The target is a DUF1828 domain-containing protein from Parasutterella.

Target sequence: MDSYLTQNSEIESLIDKYYRWLKENTLVKSVQGVTEVTTPFFNRHNDFIQLYVVGADSNTFTLSDLGSTIQDLEMCGCDVLKGHRFTLLNQTLNGFGVKLKGQELYVEAQKETFCWAKHSLLQAVLSVDDLFYSAKPNVEPFFFEDAAAWLDSLGIRYTPRLSLVGRSRFQNYFDFAIPKSKNAGERLIKLVKDPTNDAARLALFSWADTKAQRGASAKFYVIYRNSSTKDNSKFRTALTSYDAISFPWDERDQFSEALAN

Starting nanobody (VHH), numbered sequentially along the chain: EVQLVESGGRLVRTGGSLRLSCAASGDISSFSVLGWFRQAPGKEREVVADILVVFNRTWHADFVKGRFTISRDNAKNTVYLQMNSLKPEDTAVYYCAAQRAGARYSEYDHWGQGTQVTVSS

The predicted pose of the binder on its target:
């Protein structure tokens, strides 16, 4: 007896058992003409992934996640609808043939393409959910690029990523330096993702260590992004106490004239 | 946070028509579902109609059988309920509601304060 042929038959039987398991663990429920499909697949929170199906006519369907994937990313601090993250999102969706409207991931199908469309949407949902892990290593590059694009849109000339050796002999890094003009001194800018006490200490050391060599009219700005998650009053008070100007990214337009001079 | 404010409820005669409006303080196209509910005295709140934004689908409860039509105007951030052939049993407080992306279907998380509709014999 050829054991190779027997082993293939056992594997095929196990694969058939897996398909039955998928069927038994996929729940279908109708609510007001909307079909909710609960899949046995998990997102990063160990919650089952749910998809929604609405028929447009007797042979066409729309499948959607009702925006749950992107909304969850946003609530966890991973905004994929802007900047380079939006490029990553679109590349992911295009790879699966899935469309985006607002925060909703969706695909259109006919009866004969339904299985492929459902499979593609599920894969897109899983891949978009995983952007949480891919975005963490690149968060600072996206903030820098967003800030550079903003300064560019205002027509502001700047030196990016300036390094200065301070009085301590440490190198101190600034994300942007705007040269002095007849209306304003040099403006040094540091980007801070999280306005923590340690971020304030680091920013202030860099300012204090280099201030004397930049001239009496030089100013220091700290732009921070995550202003809504924690009380940052100690961060702001520390910066103000050393004549640094800090503001959240969302309020940046209030400071555009000061930086454009 | 987006706020919803209903208007247009009043006293009308049986067989009359009325259009309810729901003004939103923000972009209504950012919601996944927009809806109208009603609550008559002594009864539980019930769904009248909704719009599933991505599906571009309207749905109406059987008890309004082609008499009511939900619609929206994204430019005005307004949701409407056109009510025709009104009956005394349509007398209720009508609520505008919306559901953010991420909420499970039929889990509305934004509500207006309501507008009274009274249909006289």
């Amino acid at each position: 007896m050829d054991s190779y042929l027997t082993q293939n038959s056992e594997i095929e039987s196990l694969i058939d058992k897996y398909y039955r398991w998928l069927k038994e663990n996929t729940l279908v429920k109708s609510v007001q003409g909307v079909t909710e499909v609960t899949t046995p697949f998990f997102n990063r929170h160990n919650d089952f992934i749910q998809l929604y199906v609405v028929g447009a006519d007797s042979n066409t369907f729309t499948l959607s996640d009702l925006g749950s994937t992107i909304q969850d990313l946003e609530m966890c601090g991973c905004d994929v609808l802007k900047g380079h993250r939006f490029t990553l999102l679109n590349q992911t969706l295009n790879g699966f043939g899935v469309k985006l409207k607002g925060q909703e991931l969706y695909v259109e199908a006919q009866k004969e393409t339904f299985c492929w469309a459902k499979h593609s949407l599920l894969q897109a949902v899983l891949s978009v959910d995983d952007l949480f892990y891919s975005a963490k290593p690149n968060v600072e590059p996206f903030f820098f690029e967003d800030a550079a694009a903003w300064l560019d849109s205002l027509g502001i000339r700047y030196t990016p990523r300036l390094s200065l050796v301070g009085r301590s002999r440490f190198q101190n890094y600034f994300d942007f330096a705007i040269p002095k003009s007849k209306n304003a001194g040099e403006r040094l800018i540091k980007l801070v993702k999280d306005p923590t006490n340690d971020a304030a200490r680091l920013a202030l050391f860099s300012w204090a260590d280099t201030k004397a060599q930049r001239g009496a009219s030089a100013k220091f700005y700290v732009i921070y992004r995550n202003s809504s998650t924690k009380d940052n009053s100690k961060f702001r008070t520390a910066l103000t106490s050393y004549d640094a100007i800090s503001f959240p990214w969302d309020e940046r337009d209030q400071f555009s004239e000061a930086l454009a001079n | 946070e987006v706020q919803l404010v209903e208007s247009g409820g009043r006293l009308v005669r049986t067989g009359g028509s009325l259009r309810l409006s729901c003004a939103a303080s923000g972009d209504i196209s950012s919601f996944s579902v927009l809806g109208w509910f009603r609550q008559a005295p002594g009864k539980e709140r019930e769904v009248v109609a909704d719009i599933l934004v991505v599906f571009n689908r309207t749905w109406h409860a059987d008890f309004v059988k082609g008499r009511f039509t939900i619609s929206r105007d994204n430019a005005k951030n307004t949701v409407y309920l056109q009510m025709n052939s009104l009956k005394p049993e349509d007398t209720a407080v009508y609520y505008c509601a919306a559901q953010r992306a991420g909420a499970r279907y039929s889990e509305y998380d934004h509500w207006g304060q309501g507008t009274q509709v009274t249909v006289s014999s």

All structures and binding effects described here are computed by a model rather than measured.

Round 1: what does W59T, in the binder's CDR2, do to binding?

Prediction: computed binding goes down. W59 rests against target Q32, and with threonine there the model cannot place the binder with confidence. The short side chain probably cannot cover the glutamine as the broad indole ring does. The starting design remains the current lead.

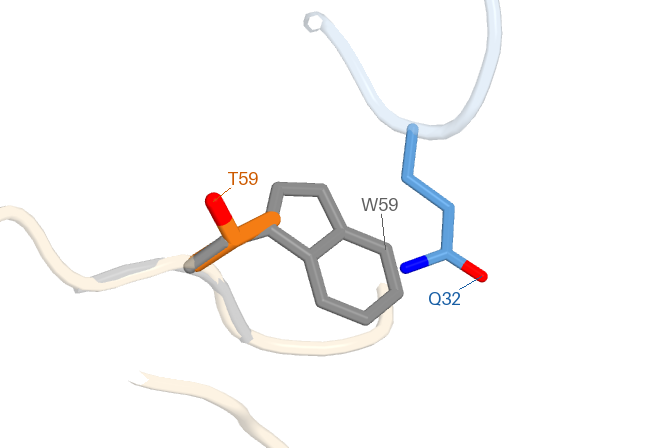
W59T beside target Q32, overlaid on the earlier pose, with the old side chain gray, the new one orange and target residues blue. Dashes in these pictures mark polar contacts in a single prediction; the text follows the consensus of the predictions, so the two can differ.

Round 2: how does Y105W, in CDR3, compare with the current lead?

Prediction: the variant is expected to bind worse. Y105 lies against target V31, Q32, V34 and Y52 and hydrogen bonds to Q32. Tryptophan is also aromatic, but it is bulkier and lacks the hydroxyl. Either difference could matter, and the modelled complex is too uncertain to separate them.

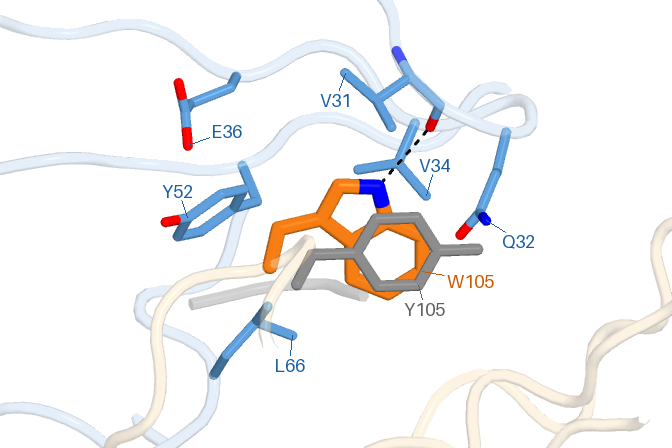
Y105W among target V31, Q32, V34, E36, Y52 and L66.

Round 3: what follows from L52F in CDR2?

Prediction: modelled binding is reduced. Binder L52 makes a hydrophobic contact with target V34, while the phenylalanine variant has no reliable placement. Both side chains are nonpolar, so the size or rigid shape of the ring is the likelier difficulty.

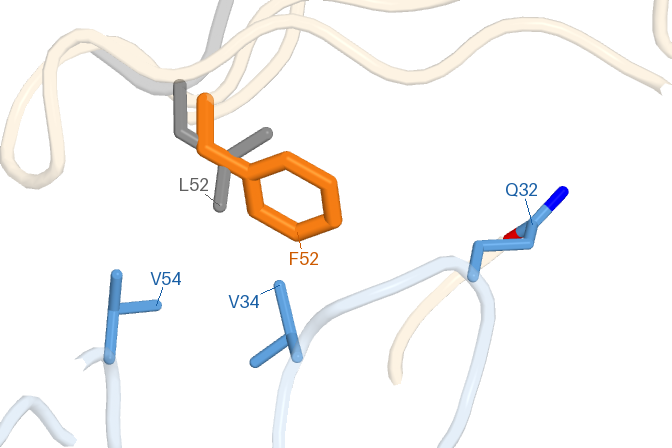
L52F with target Q32, V34 and V54.

Round 4: what is the effect of G102I in CDR3?

Prediction: the change is computed to be deleterious. The backbone of G102 hydrogen bonds to the backbone of target L66, and with isoleucine the binding arrangement becomes uncertain. A branched side chain may obstruct this close approach or restrict a bend that glycine allows.

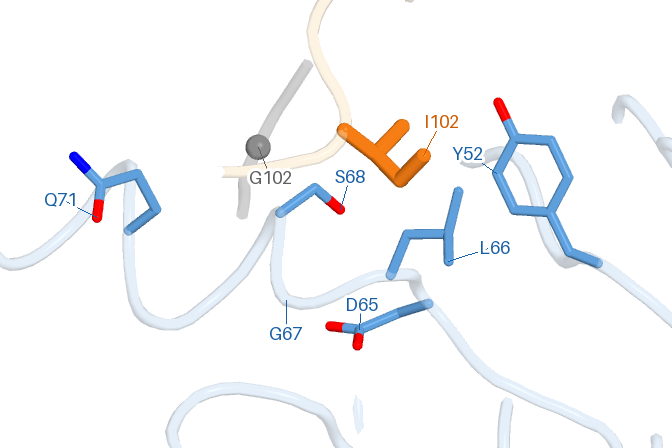
G102I laid onto the earlier pose, near target Y52, L66, G67, S68 and Q71.

Round 5: how does the binder fare with F55N in CDR2?

Prediction: computed binding goes up. F55 sits against target V54, T62 and S64, whereas N55 forms a hydrogen bond to T62. Nearby, the backbone of binder V53 gains a hydrogen bond to target K101, and binder V54 comes against target T62. A small amide plausibly suits this hydroxyl-bearing patch better than a phenyl ring and lets its neighbours settle closer. The F55N variant becomes the current lead.

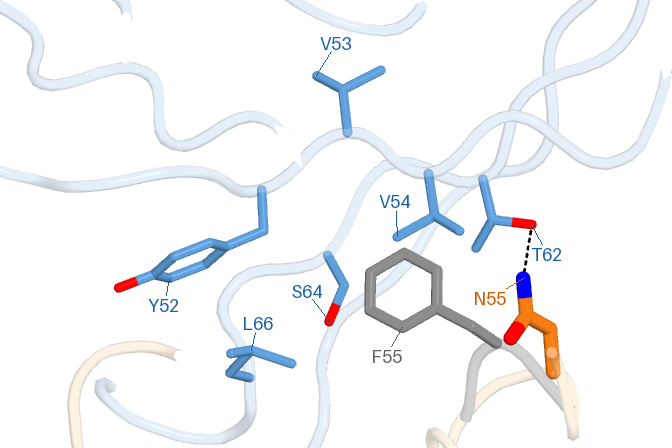
F55N with target Y52, V54, T62, S64 and L66.

Round 6: what happens when Y105L is added in CDR3?

Prediction: the variant is expected to bind far worse. In the current lead, Y105 contacts target V31, Q32, V34 and Y52, with a hydrogen bond to Q32 and another from its backbone to Y52. The leucine variant yields no trustworthy complex. Hydrophobic character alone seems insufficient without tyrosine's flat ring and polar tip.

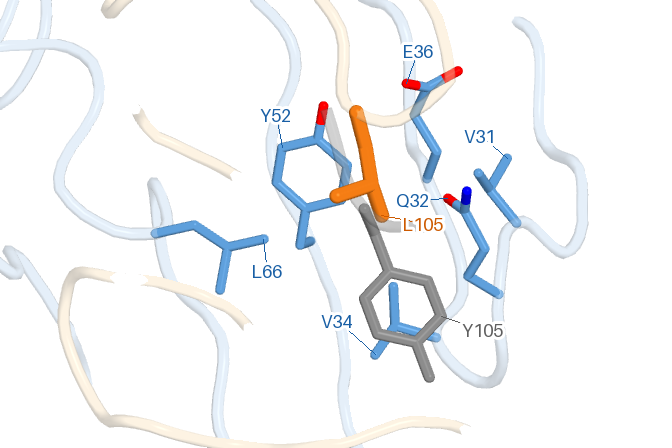
Y105L among target V31, Q32, V34, E36, Y52 and L66.

Round 7: how does G102Y, in CDR3, affect binding?

Prediction: computed binding drops steeply. G102 still makes its backbone hydrogen bond with target L66, and the model finds no dependable fit once tyrosine replaces it. Together with the isoleucine result, this suggests that the loop has little room for a bulky side chain here.

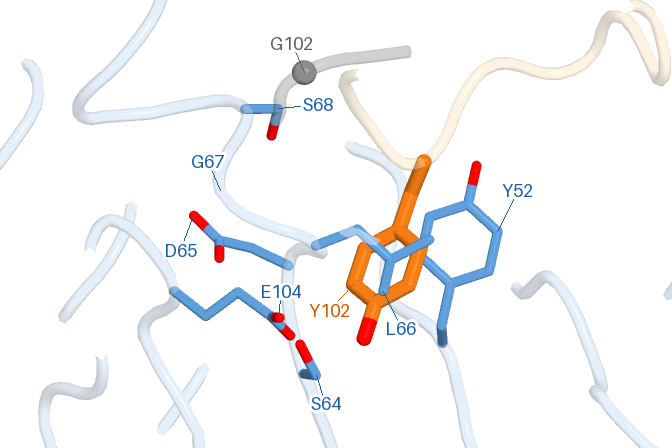
G102Y overlaid on the earlier pose, near target Y52, S64, L66, G67, S68 and E104.

Round 8: what comes of R104Y in CDR3?

Prediction: modelled binding is greatly reduced. Binder R104 forms a salt bridge with target E36 and lies along target Q50. Where the tyrosine variant would sit is unclear, but a neutral ring cannot supply the positive charge that pairs with the glutamate, which is a likely reason for the loss.

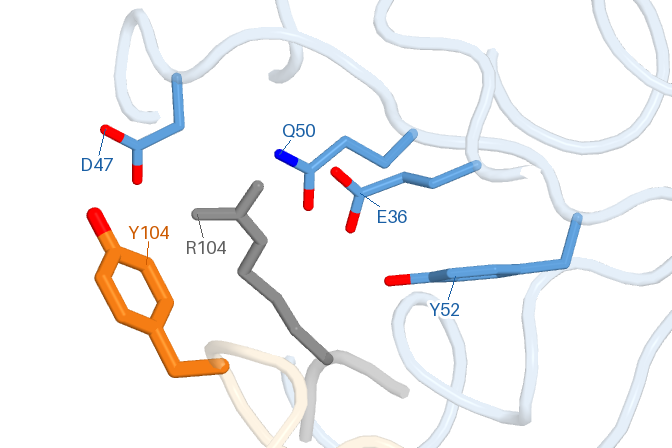
R104Y laid onto the earlier pose, with target E36, D47, Q50 and Y52.

Round 9: what does Y105R do in CDR3?

Prediction: the change is computed to be strongly deleterious. The tyrosine ring occupies a largely nonpolar patch that includes target V31, V34 and Y52, and the arginine variant cannot be positioned reliably. Arginine can donate hydrogen bonds, but its flexible, charged side chain is probably a poor match for that surface.

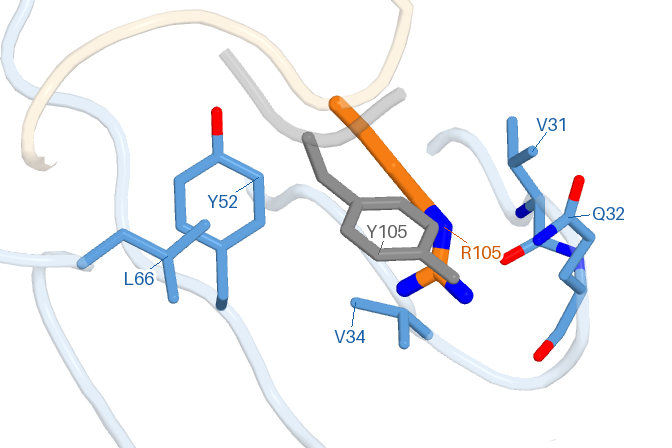
Y105R overlaid on the earlier pose, with target V31, Q32, V34, Y52 and L66.

Round 10: how does A103G, in CDR3, compare with the current lead?

Prediction: modelled binding is improved. Binder A103 only grazes target L66, and G103 is just as marginal against target S68, so direct contacts do not explain the gain. The binder does shift on the target. Its V54 now meets target Q103, its N55 hydrogen bonds to target E104, and its A101 reaches target M75.

In exchange, binder L52 leaves target V54, binder V54 leaves target T62, and the backbone bond from binder V53 to target K101 is lost. Glycine's flexibility may let CDR3 adopt a shape that seats the binder better overall. The current lead is now F55N/A103G.

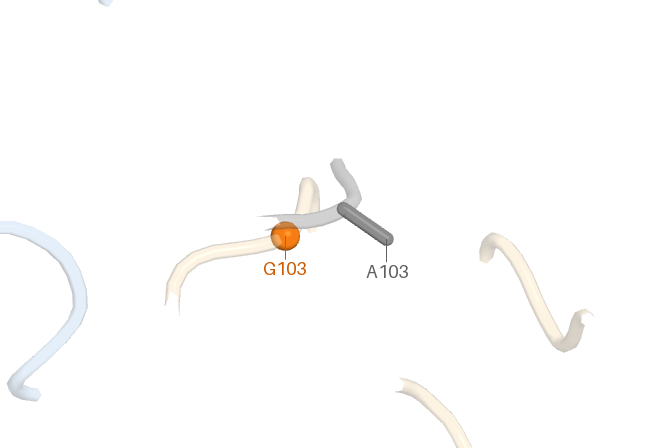
A103G, with the old binder laid onto the new pose.

Round 11: what is the effect of Y105R on the F55N/A103G background?

Prediction: computed binding again falls sharply. After the shift, Y105 touches target V31, Q32, V34, Y52 and L66 and keeps its backbone hydrogen bond to Y52, while arginine once more leaves the complex unresolved. The tyrosine no longer hydrogen bonds to Q32 in this lead, which suggests that the fit of its ring is a large part of its value.

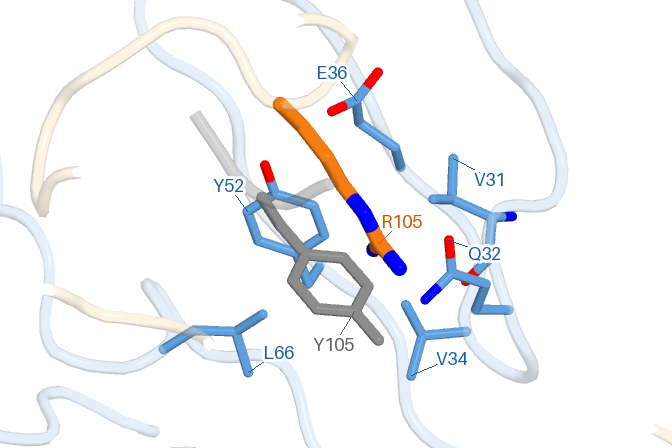
Y105R laid onto the earlier pose, among target V31, Q32, V34, E36, Y52 and L66.

Round 12: what happens with S30G in CDR1?

Prediction: the variant is expected to bind much worse. S30 only brushes target M75, yet with glycine the model loses confidence in how the proteins meet. So slight a contact does not account for so large an effect. Serine may help hold CDR1 in shape, although that is conjecture.

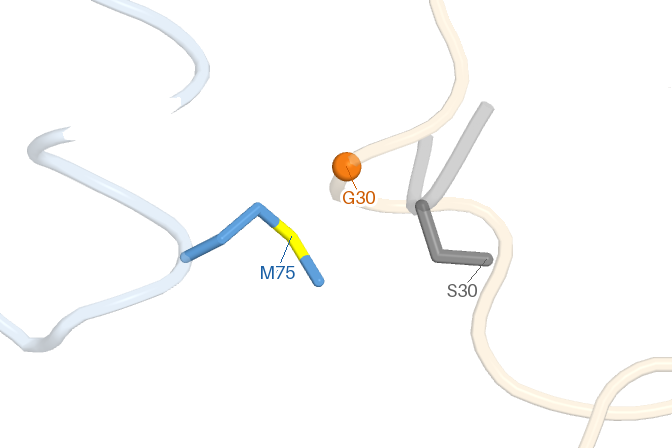
S30G overlaid on the earlier pose, beside target M75.

Round 13: how does the binder respond to G102R in CDR3?

Prediction: modelled binding is severely reduced. In the current lead, the G102 backbone hydrogen bonds to target Q71, and no convincing arrangement emerges with arginine. Aliphatic, aromatic and charged replacements all fare poorly here, pointing to a need for glycine's small size or backbone freedom in either pose.

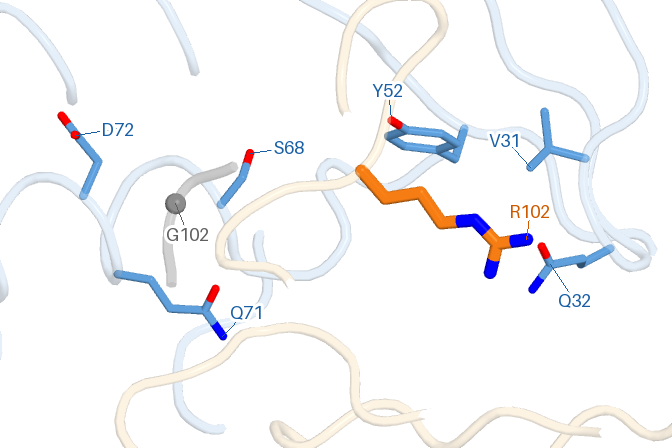
G102R laid onto the earlier pose, with target V31, Q32, Y52, S68, Q71 and D72.

Round 14: what follows from S106G in CDR3?

Prediction: the change is computed to be beneficial. S106 hydrogen bonds to target Q32, whereas G106 makes only glancing contact with target V31 and Q32. Hydrogen bonds from binder D50 to target Q32 and from binder R104 to target T38 also disappear, while binder V54 gains a contact with target L66.

These contacts do not readily explain the improvement. The new hydrophobic packing or a more relaxed loop may outweigh the lost bonds, since surface polar groups can also be satisfied by water. S106G is carried into the current lead.

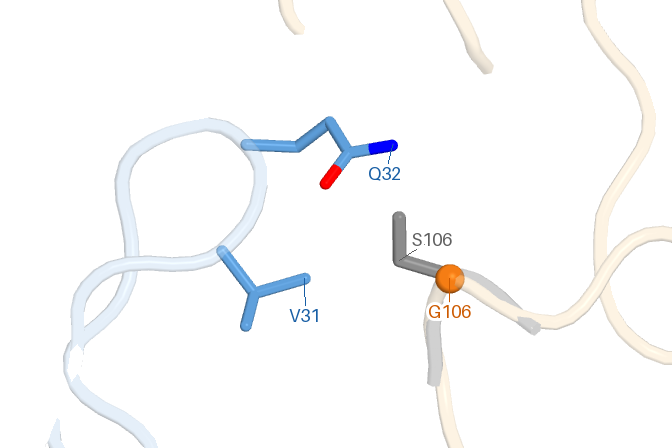
S106G beside target V31 and Q32.

Round 15: what does R104T, in CDR3, do to binding?

Prediction: computed binding goes down a long way. Binder R104 pairs with target E36 and rests on target Q50, though it also lies near the positive charge of target K29. The threonine variant has no well-defined position on the target. As with tyrosine, losing the long, positively charged side chain probably costs more than any relief from repulsion returns.

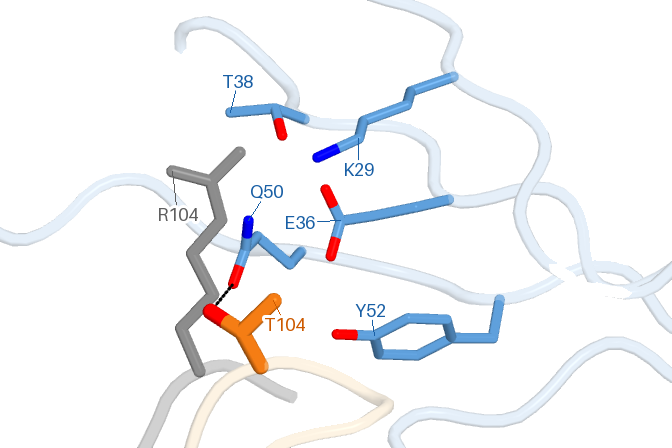
R104T with target K29, E36, T38, Q50 and Y52.

The best design of the series is F55N/A103G/S106G, which has a confidently modelled interface and is predicted to bind far better than the starting nanobody.

Its sequence: EVQLVESGGRLVRTGGSLRLSCAASGDISSFSVLGWFRQAPGKEREVVADILVVNNRTWHADFVKGRFTISRDNAKNTVYLQMNSLKPEDTAVYYCAAQRAGGRYGEYDHWGQGTQVTVSS

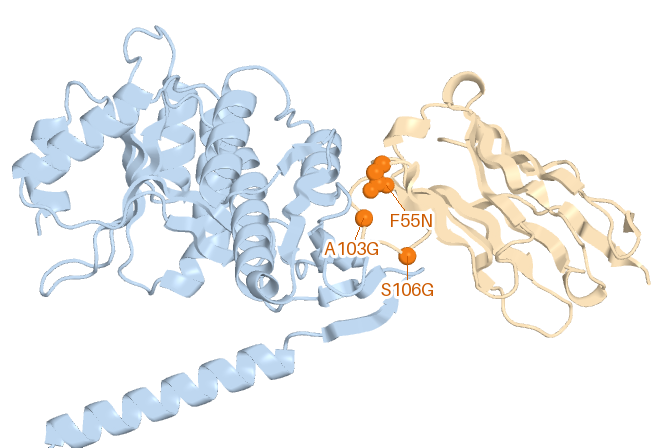
The whole final complex, with the target pale blue, the binder pale orange and the side chains that differ from the start as orange spheres.

Against this target, the predictions favor a CDR3 anchored by arginine at 104 and tyrosine at 105. The arginine supplies a salt bridge to target E36, and the tyrosine fits against target V31, Q32, V34, Y52 and L66. Around them, glycine is preferred at binder position 102, whose backbone bonds to target Q71, and at 103 and 106, where the benefit probably comes through loop shape. Binder A101 adds a compact contact with target Q71 and M75.

In CDR2, the predictions favor tryptophan at 59 against target Q32, leucine at 52 against target L66, and a small polar asparagine at 55 that hydrogen bonds to target E104. Binder V47, D50 and R57 also gather around target Q32, and binder V54 meets target L66, Q103 and E104, though no round tests these positions.

The predictions argue against bulky side chains at binder position 102, uncharged replacements at 104, and tryptophan, leucine or arginine at 105. They also disfavor phenylalanine at 52 or 55 and threonine at 59. The preference for glycine depends on position: at 30 in CDR1, serine is strongly favored despite its minimal contact with the target.